Fitting a minibinder to a STAS domain-containing protein

How can a small helical protein grip a surface where greasy side chains lie among polar and charged ones? Burying nonpolar groups is favorable, but polar groups stripped of water need new partners. A largely helical site on a STAS domain-containing protein from Leptospira poses this problem to a 68-residue minibinder.

Target sequence: MEISKEDYSVETEKNRGRIKISGTLRLLNVDEYDPIISAIETVLDNSGRGKAVIDIKNLDFLNSAGIASLSRFVAVYDKKNFRNVEIKGNKNRYWQIAFLENVKKLRSEIQTSLE

Starting binder sequence: SFKSPAGQKKFSEAVEVWTKAMNDPSIPESKRKKINAAMIDALVRVADGEDAEELFSDFIKEAKEILS

Here is the predicted structure of the unmutated complex.
Amino acid sequence: MEISKEDYSVETEKNRGRIKISGTLRLLNVDEYDPIISAIETVLDNSGRGKAVIDIKNLDFLNSAGIASLSRFVAVYDKKNFRNVEIKGNKNRYWQIAFLENVKKLRSEIQTSLE
Amino acid sequence: SFKSPAGQKKFSEAVEVWTKAMNDPSIPESKRKKINAAMIDALVRVADGEDAEELFSDFIKEAKEILS
């Protein structure tokens, strides 16, 4: 499953537990992020005990509605399988460094990496 | 609480302040780190059951004070 728009894309490999979010995300409000959150949730649910990777290295910009949507998801997602989830970020994007610090504090079992 | 309409609205306002700060190159890194630490504290306390509207309002005040 994927979303392909002029400014951003969401690419999933559900059989391999991978989701890649790229480009510039400036959706108007939190509710408009629901399809993206649902894509993440689906990949996580389908990975079972296998590794899931959320790759945001090429997500150049995420507006406040997007950050709020992702932060809420991390805070309230109640599946026990975060132990085998990795979020891959970009060390050259300070907002990603700060965001992944927040994620680690919210859910210590989530793995994070910066490249 | 966090899931209530009032809590969610205040959370969105807090994230807006946070996001602007994290993406503003004119803000010194030391201040951005303080603002991020304040957001982490608010999120942890809300997750522990404290009142979301109050805690995110407190974060917004603290972030503005750090930037002043």

All structures and outcomes here are computed, not measured, and real binding may differ. Each variant is compared with the working design, the best so far. Edits are always in the binder, while three-letter names such as Ala68 denote target residues unless assigned to the binder.

1. In the binder's first helix, phenylalanine 11 rests on Ala68, and serine 12 has no lasting target contact. Do the edits phenylalanine 11 to leucine and serine 12 to tyrosine bring a gain of affinity? Prediction: yes, modelled affinity improves, and both enter the working design. The leucine only grazes Ala68 and Arg72, while the tyrosine reaches Val30 and Ala65. Covering that nonpolar patch may help, though neither edit is tested alone.

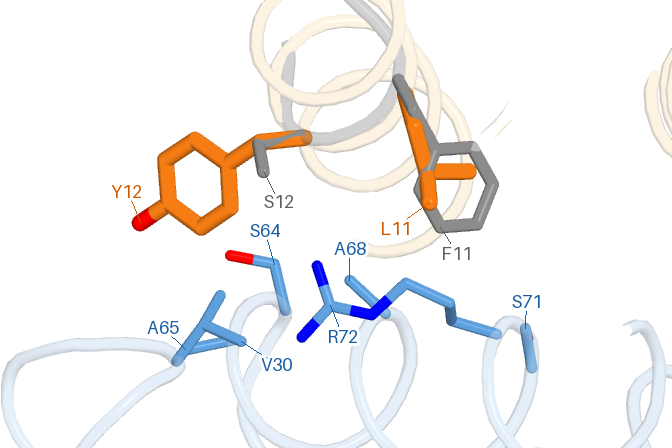
Phenylalanine 11 to leucine and serine 12 to tyrosine near Val30, Ala65 and Ala68, with old side chains gray, new ones orange and target residues blue. The close-ups each come from a single predicted structure, whose polar contacts are dashed; a bond that most other predictions lack is treated as absent in the text.

2. Proline 5, in the first helix, has no steady partner on the target. Asparagine 36, in the second, touches Ala98 and hydrogen-bonds to Glu101 and Asn102. With proline 5 to glutamate and asparagine 36 to leucine, does the variant bind less well? Prediction: yes, it is expected to bind far less well. The model cannot place it reliably. Leucine's side chain cannot make the amide's hydrogen bonds, a plausible cause, although the glutamate may contribute.

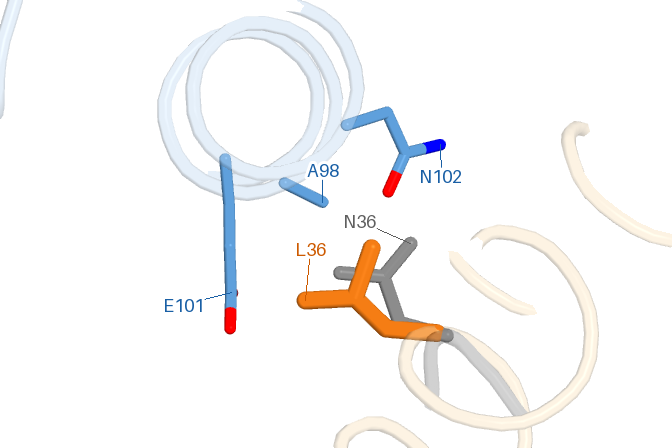
Asparagine 36 to leucine, overlaid on the earlier pose beside Ala98, Glu101 and Asn102.

3. Phenylalanine 2, in the binder's opening loop, lies against Ala75. Does phenylalanine 2 to valine do anything to binding at all? Prediction: yes, it greatly weakens computed binding. Valine still meets Ala75, so the contacts do not explain the drop. Perhaps a broad ring covers this surface better than a short branch.

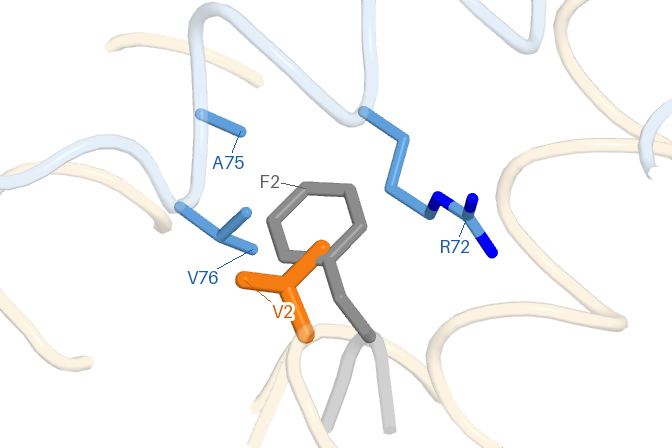
Phenylalanine 2 to valine beside Arg72, Ala75 and Val76.

4. Asparagine 23, in the first helix, brushes Trp95, and arginine 32, in the second, leans on Tyr94. Suppose asparagine 23 to methionine and arginine 32 to isoleucine are introduced. What happens to binding? Prediction: it probably weakens sharply. No dependable bound arrangement emerges. Arginine can pair favorably with an aromatic ring, so its loss may matter, but the two effects cannot be separated.

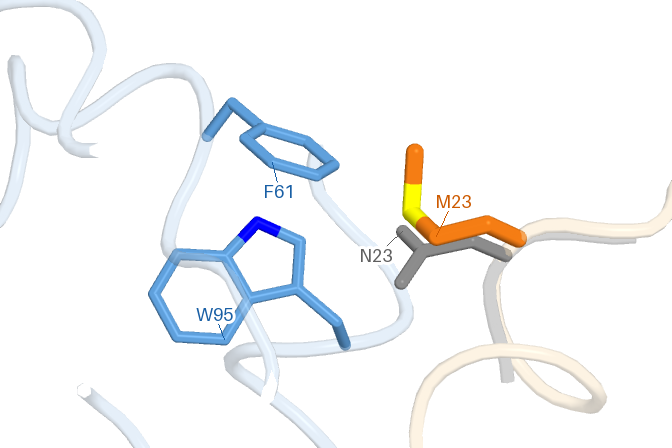
Asparagine 23 to methionine, overlaid on the earlier pose near Phe61 and Trp95.

5. Valine 15, midway along the first helix, contacts Ser64, Ile67 and Ala68. Is valine 15 to tyrosine positive, negative or null for affinity? Prediction: strongly positive, most likely, and the edit is carried forward. Tyrosine lies against Ile67, Ala68 and Ser71 and hydrogen-bonds to Ser71 and Asn102. Binder Lys3 also gains Val76, and binder Tyr12 gains Ser64. Reaching polar partners while still covering nonpolar surface may explain the gain.

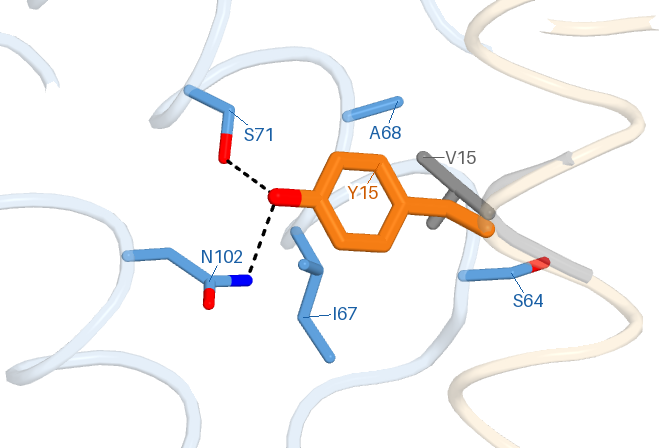
Valine 15 to tyrosine among Ile67, Ala68, Ser71 and Asn102.

6. Glutamine 8, in the first helix, lies along Arg72. Is binding impaired by glutamine 8 to glutamate? Prediction: yes, modelled binding is severely impaired. A negative charge near arginine looks attractive, yet the binder's placement becomes uncertain, leaving no contacts to interpret. One possibility is that partly burying the charge costs more than pairing repays.

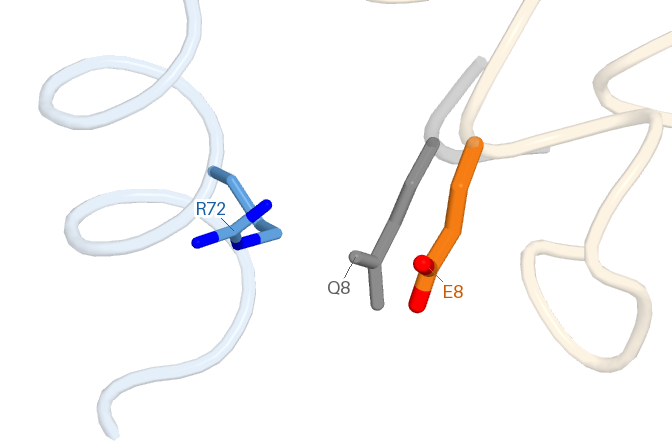
Glutamine 8 to glutamate, overlaid on the earlier pose beside Arg72.

7. Threonine 19, in the first helix, touches Ser64 and Ile67. Is threonine 19 to tyrosine a gain-of-affinity edit? Prediction: no, it greatly reduces expected affinity. The ring meets Phe61, Ile67 and Trp95, and binder Tyr15 picks up Ser64. These added contacts do not explain the loss, though the ring may fit awkwardly where threonine sits comfortably.

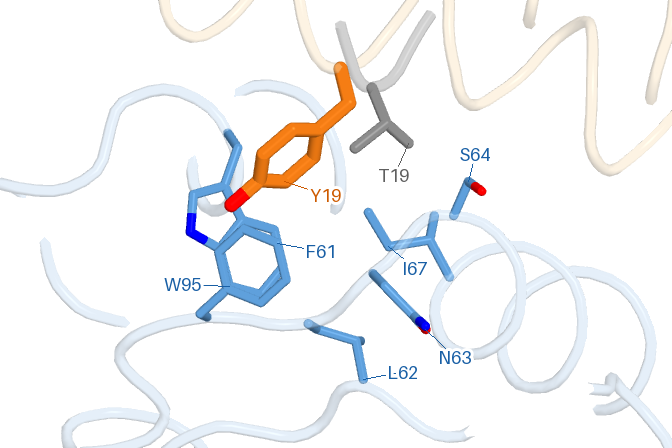
Threonine 19 to tyrosine near Phe61, Ile67 and Trp95.

8. Phenylalanine 2 now contacts Ala75 and Leu106, while threonine 19 contacts Ser64 and Ile67. Does a variant with phenylalanine 2 to aspartate and threonine 19 to asparagine bind less well than the working design? Prediction: yes, far less well in the model. The aspartate finds no stable contact, while the asparagine touches Ile67 and hydrogen-bonds to the Leu62 backbone. The binder shifts, and its Lys3, Gln8 and Tyr12 lose contacts. Charge probably suits the ring's nonpolar patch poorly, though either edit could hurt.

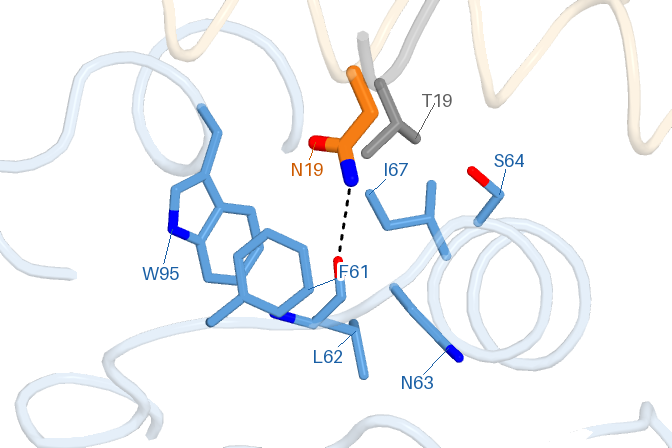
Threonine 19 to asparagine near Leu62, Ser64 and Ile67.

9. Tyrosine 15 covers Ile67, Ala68 and Ser71, hydrogen-bonding to Ser71 and Asn102. Does tyrosine 15 to glutamine affect binding at all? Prediction: not really, it is computed to be neutral, so tyrosine stays. Glutamine retains Ile67, Ala68 and the bond to Ser71, with some contacts rearranged elsewhere. Neither the ring nor its bond to Asn102 appears essential.

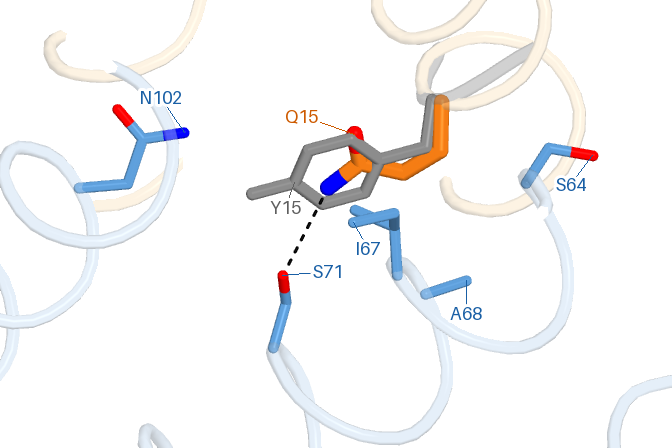
Tyrosine 15 to glutamine beside Ile67, Ser71 and Asn102.

10. Isoleucine 40, in the second helix, sits against Glu101, Asn102 and Lys105. Suppose isoleucine 40 to tyrosine is introduced. What becomes of binding? Prediction: probably little change, and isoleucine remains. The ring contacts Lys105 and Leu106. Binder Phe2 gains Arg72 and Val76, but other contacts lapse, including binder Tyr15's bond to Asn102. Gains and losses may cancel.

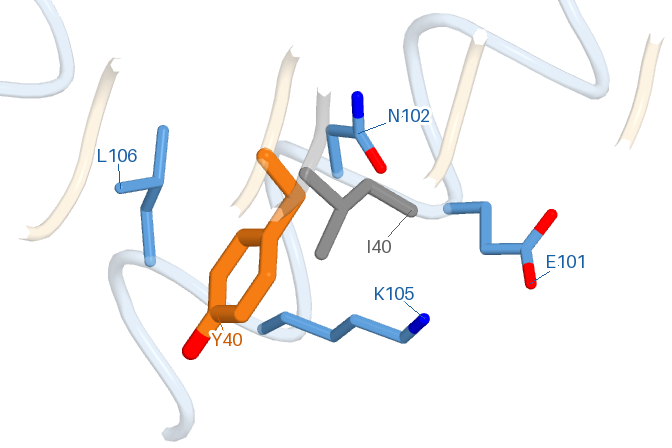
Isoleucine 40 to tyrosine near Asn102, Lys105 and Leu106.

11. Leucine 11 touches Ala68 and Arg72, and leucine 43, in the second helix, touches Asn102 and Leu106. Together, are leucine 11 to tryptophan and leucine 43 to valine positive, negative or null for affinity? Prediction: negative, most likely. Tryptophan keeps the same partners, valine keeps only Leu106, and contacts near the binder's amino terminus shift or disappear. Extra bulk at 11 or shorter reach at 43 could be responsible.

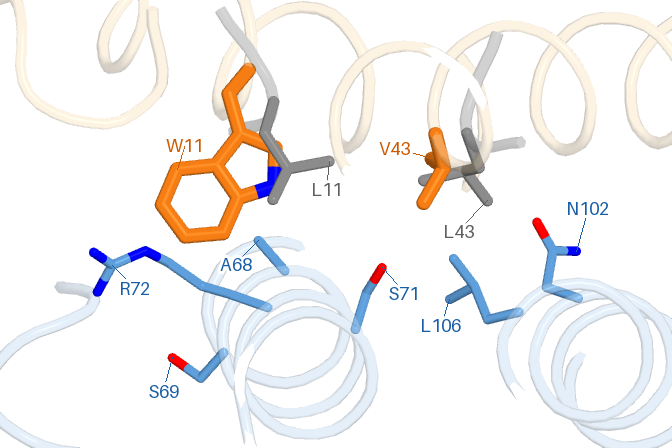
Leucine 11 to tryptophan and leucine 43 to valine with Ala68, Arg72, Asn102 and Leu106.

12. Tyrosine 12 rests on Ser64 and Ala65, while tyrosine 15 covers Ile67 and Ala68 and bonds to Ser71 and Asn102. Is binding impaired by tyrosine 12 to leucine with tyrosine 15 to alanine? Prediction: not at all; modelled binding is enhanced, and both edits join the working design. Leucine contacts Val30, Ser64 and Ala65, and alanine contacts Ser64, Ile67 and Ala68. Binder Phe2 gains Arg72 and Val76, while binder Lys3 and Thr19 lose Val76 and Ile67, respectively. The smaller pair may seat the helix well enough to outweigh the lost hydrogen bonds, but neither edit earns separate credit.

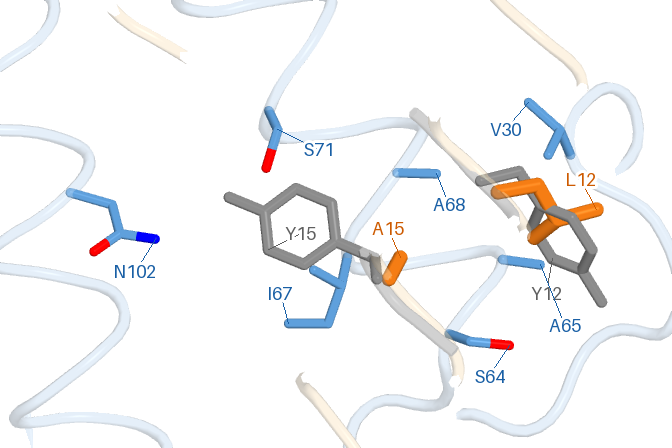
Tyrosine 12 to leucine and tyrosine 15 to alanine near Val30, Ala65, Ile67 and Ala68.

13. Glutamate 16, in the first helix, meets Ser64, and arginine 32 meets Tyr94. Do glutamate 16 to serine and arginine 32 to phenylalanine raise affinity? Prediction: no, computed affinity falls steeply. Serine scarcely reaches Ser64, phenylalanine contacts Ala98 instead of Tyr94, and binder Asn23 loses Phe61 and Trp95. This again suggests that the arginine is useful, without isolating it.

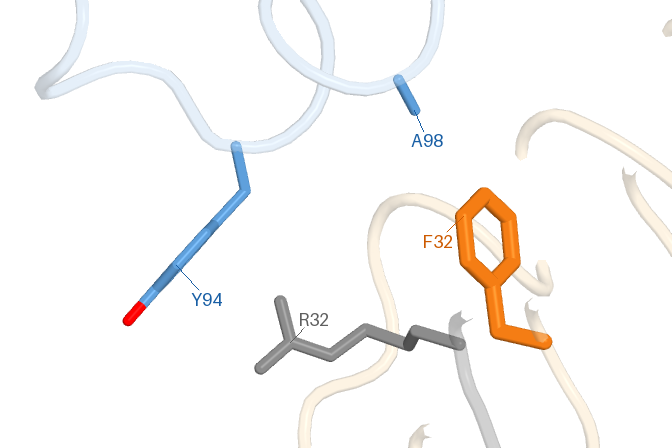
Arginine 32 to phenylalanine beside Tyr94 and Ala98.

14. Neither lysine 10, in the first helix, nor aspartate 48, in the second, consistently touches the target. Does the variant with lysine 10 to alanine and aspartate 48 to lysine bind less well? Prediction: no, it is expected to bind about as well, and neither edit is kept. The replacements also stay clear of the target, which probably explains the tolerance.

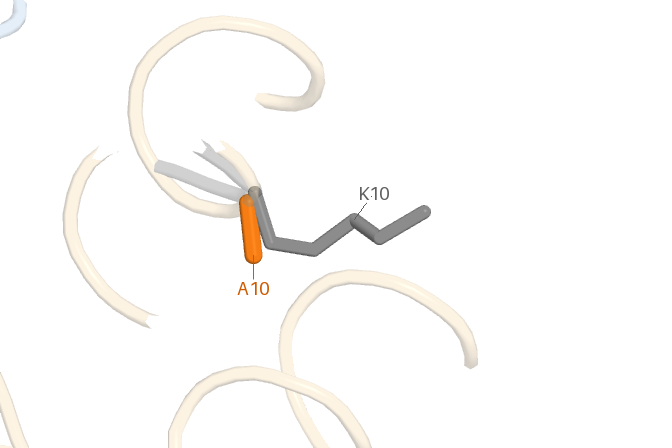
Lysine 10 to alanine, with no target residue near enough to draw.

15. Glutamine 8 now only skims Arg72, and leucine 11 rests on Ala68. Do glutamine 8 to tyrosine and leucine 11 to phenylalanine do anything to binding? Prediction: yes, they weaken it in the model. Tyrosine lies against Arg72 and hydrogen-bonds to it, and phenylalanine keeps Ala68, but binder Phe2 loses Arg72 and binder Leu12 loses Ser64 and Ala65. The added rings may disturb their neighbors' fit.

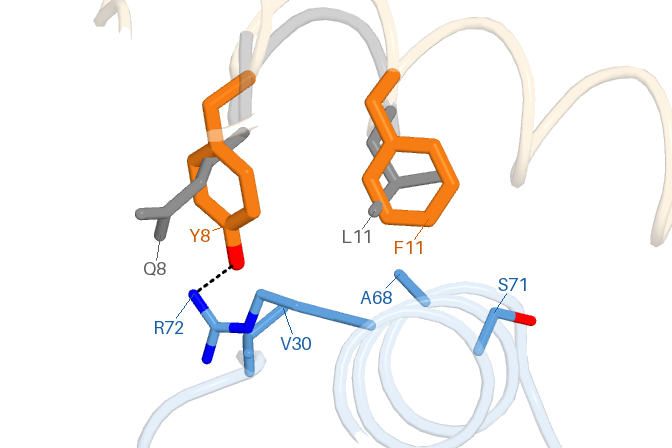
Glutamine 8 to tyrosine and leucine 11 to phenylalanine near Ala68 and Arg72.

16. Leucine 12 covers Val30, Ser64 and Ala65, and asparagine 36 hydrogen-bonds to Glu101, Asn102 and the Ala98 backbone. Suppose leucine 12 to serine and asparagine 36 to leucine are introduced. How does binding respond? Prediction: it probably weakens drastically. The model settles on no trustworthy complex. As in variant 2, losing the amide is a likely cause, though serine also offers less nonpolar surface.

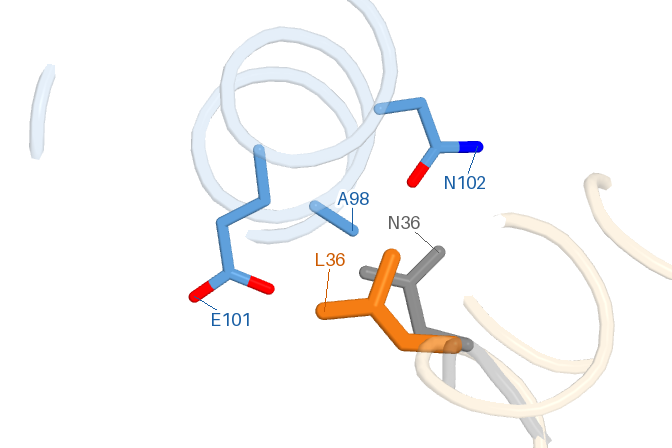
Asparagine 36 to leucine, superimposed on the earlier pose near Ala98, Glu101 and Asn102.

17. Phenylalanine 2 spans Arg72, Ala75 and Val76, and tryptophan 18, in the first helix, nestles against Ile67, Ala98 and Phe99. Do phenylalanine 2 to isoleucine and tryptophan 18 to asparagine rate as positive, negative or null for affinity? Prediction: strongly negative, most likely. Where this variant would sit is unclear. Removing both rings presumably sacrifices much hydrophobic burial, with each edit's share unknown.

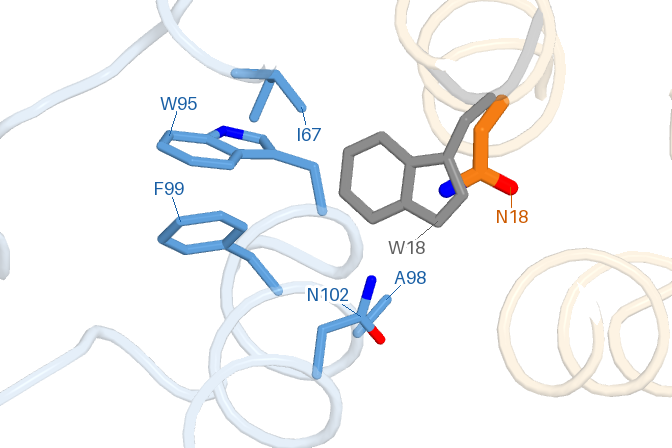
Tryptophan 18 to asparagine, overlaid on the earlier pose among Ile67, Ala98 and Phe99.

18. Tryptophan 18 contacts Ile67, Ala98 and Phe99, and threonine 19 now contacts Phe61 and Ser64. Is binding impaired by tryptophan 18 to leucine with threonine 19 to aspartate? Prediction: yes, expected binding is badly impaired. No convincing placement results. Leucine may be too small to replace the indole, and aspartate may bring charge too near nonpolar surface; either could suffice.

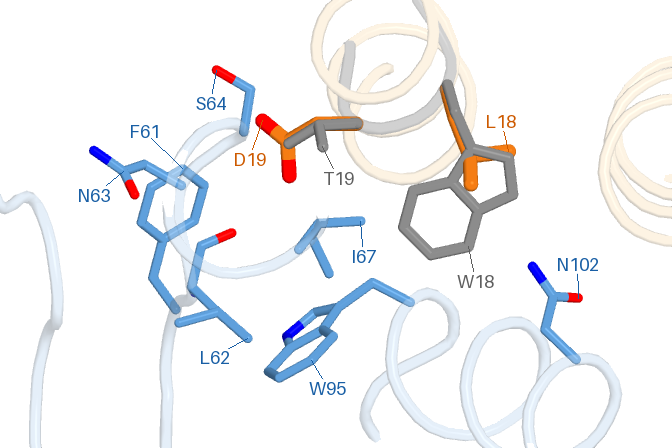
Tryptophan 18 to leucine and threonine 19 to aspartate, overlaid on the earlier pose near Phe61, Ile67 and Trp95.

19. Lysine 3, in the opening loop, and aspartate 48 have no persistent target contacts. Do lysine 3 to asparagine and aspartate 48 to lysine bring a gain of affinity? Prediction: no, modelled affinity is essentially unchanged, and the working design stands. Asparagine hydrogen-bonds to Arg72, while the new lysine remains free. An exposed hydrogen bond may do little more than replace one with water.

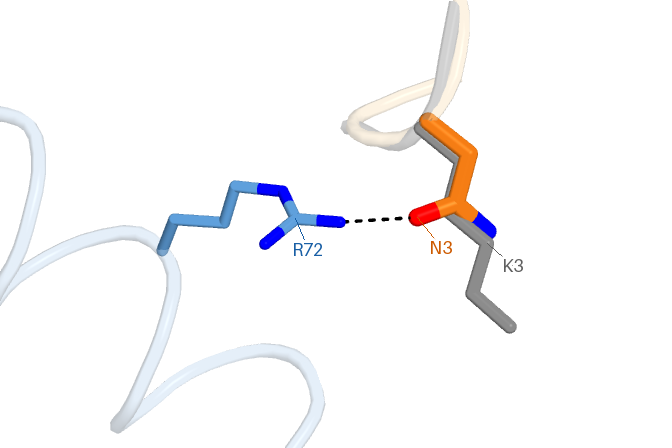
Lysine 3 to asparagine beside Arg72.

The best design overall is variant 12, predicted to bind far better than the start. Its net edits are phenylalanine 11 to leucine, serine 12 to leucine and valine 15 to alanine.

Final binder sequence: SFKSPAGQKKLLEAAEVWTKAMNDPSIPESKRKKINAAMIDALVRVADGEDAEELFSDFIKEAKEILS

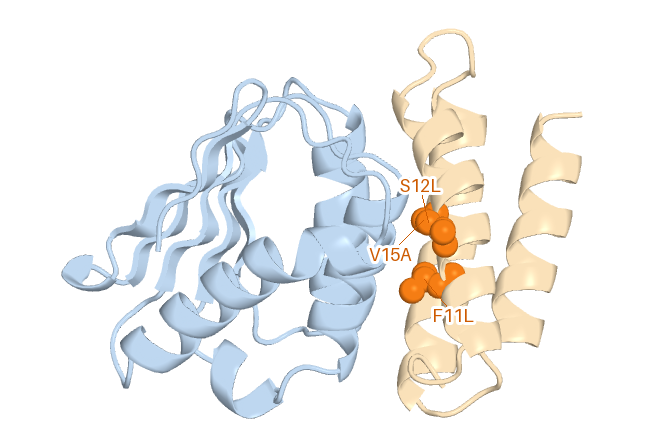
The final complex, with the target pale blue, the binder pale orange and side chains that differ from the start as orange spheres.

The predictions favor a binder with compact nonpolar side chains at 11, 12 and 15, facing the target's Val30 and its helix from Ser64 to Ala68. Position 15 has several solutions: tyrosine or glutamine serves alongside tyrosine 12, but alanine paired with leucine 12 ranks highest. The predictions also favor phenylalanine at 2 over Ala75 and Val76, neutral glutamine at 8 and small threonine at 19, each supported by a single edit.

Paired edits suggest, less directly, keeping the binder's large aromatic Trp18 against Ile67, Ala98 and Phe99, its Arg32 against Tyr94, and its hydrogen-bonding Asn36 at Glu101 and Asn102. The binder's Met22, Ile40, Leu43 and Val44 add nonpolar contact, with tyrosine tolerated at 40 and positions 22 and 44 untested. The predictions discourage glutamate at 8, valine at 2, tyrosine at 19 and, more tentatively, rings at 11. An extra contact or hydrogen bond is not enough by itself to raise predicted affinity.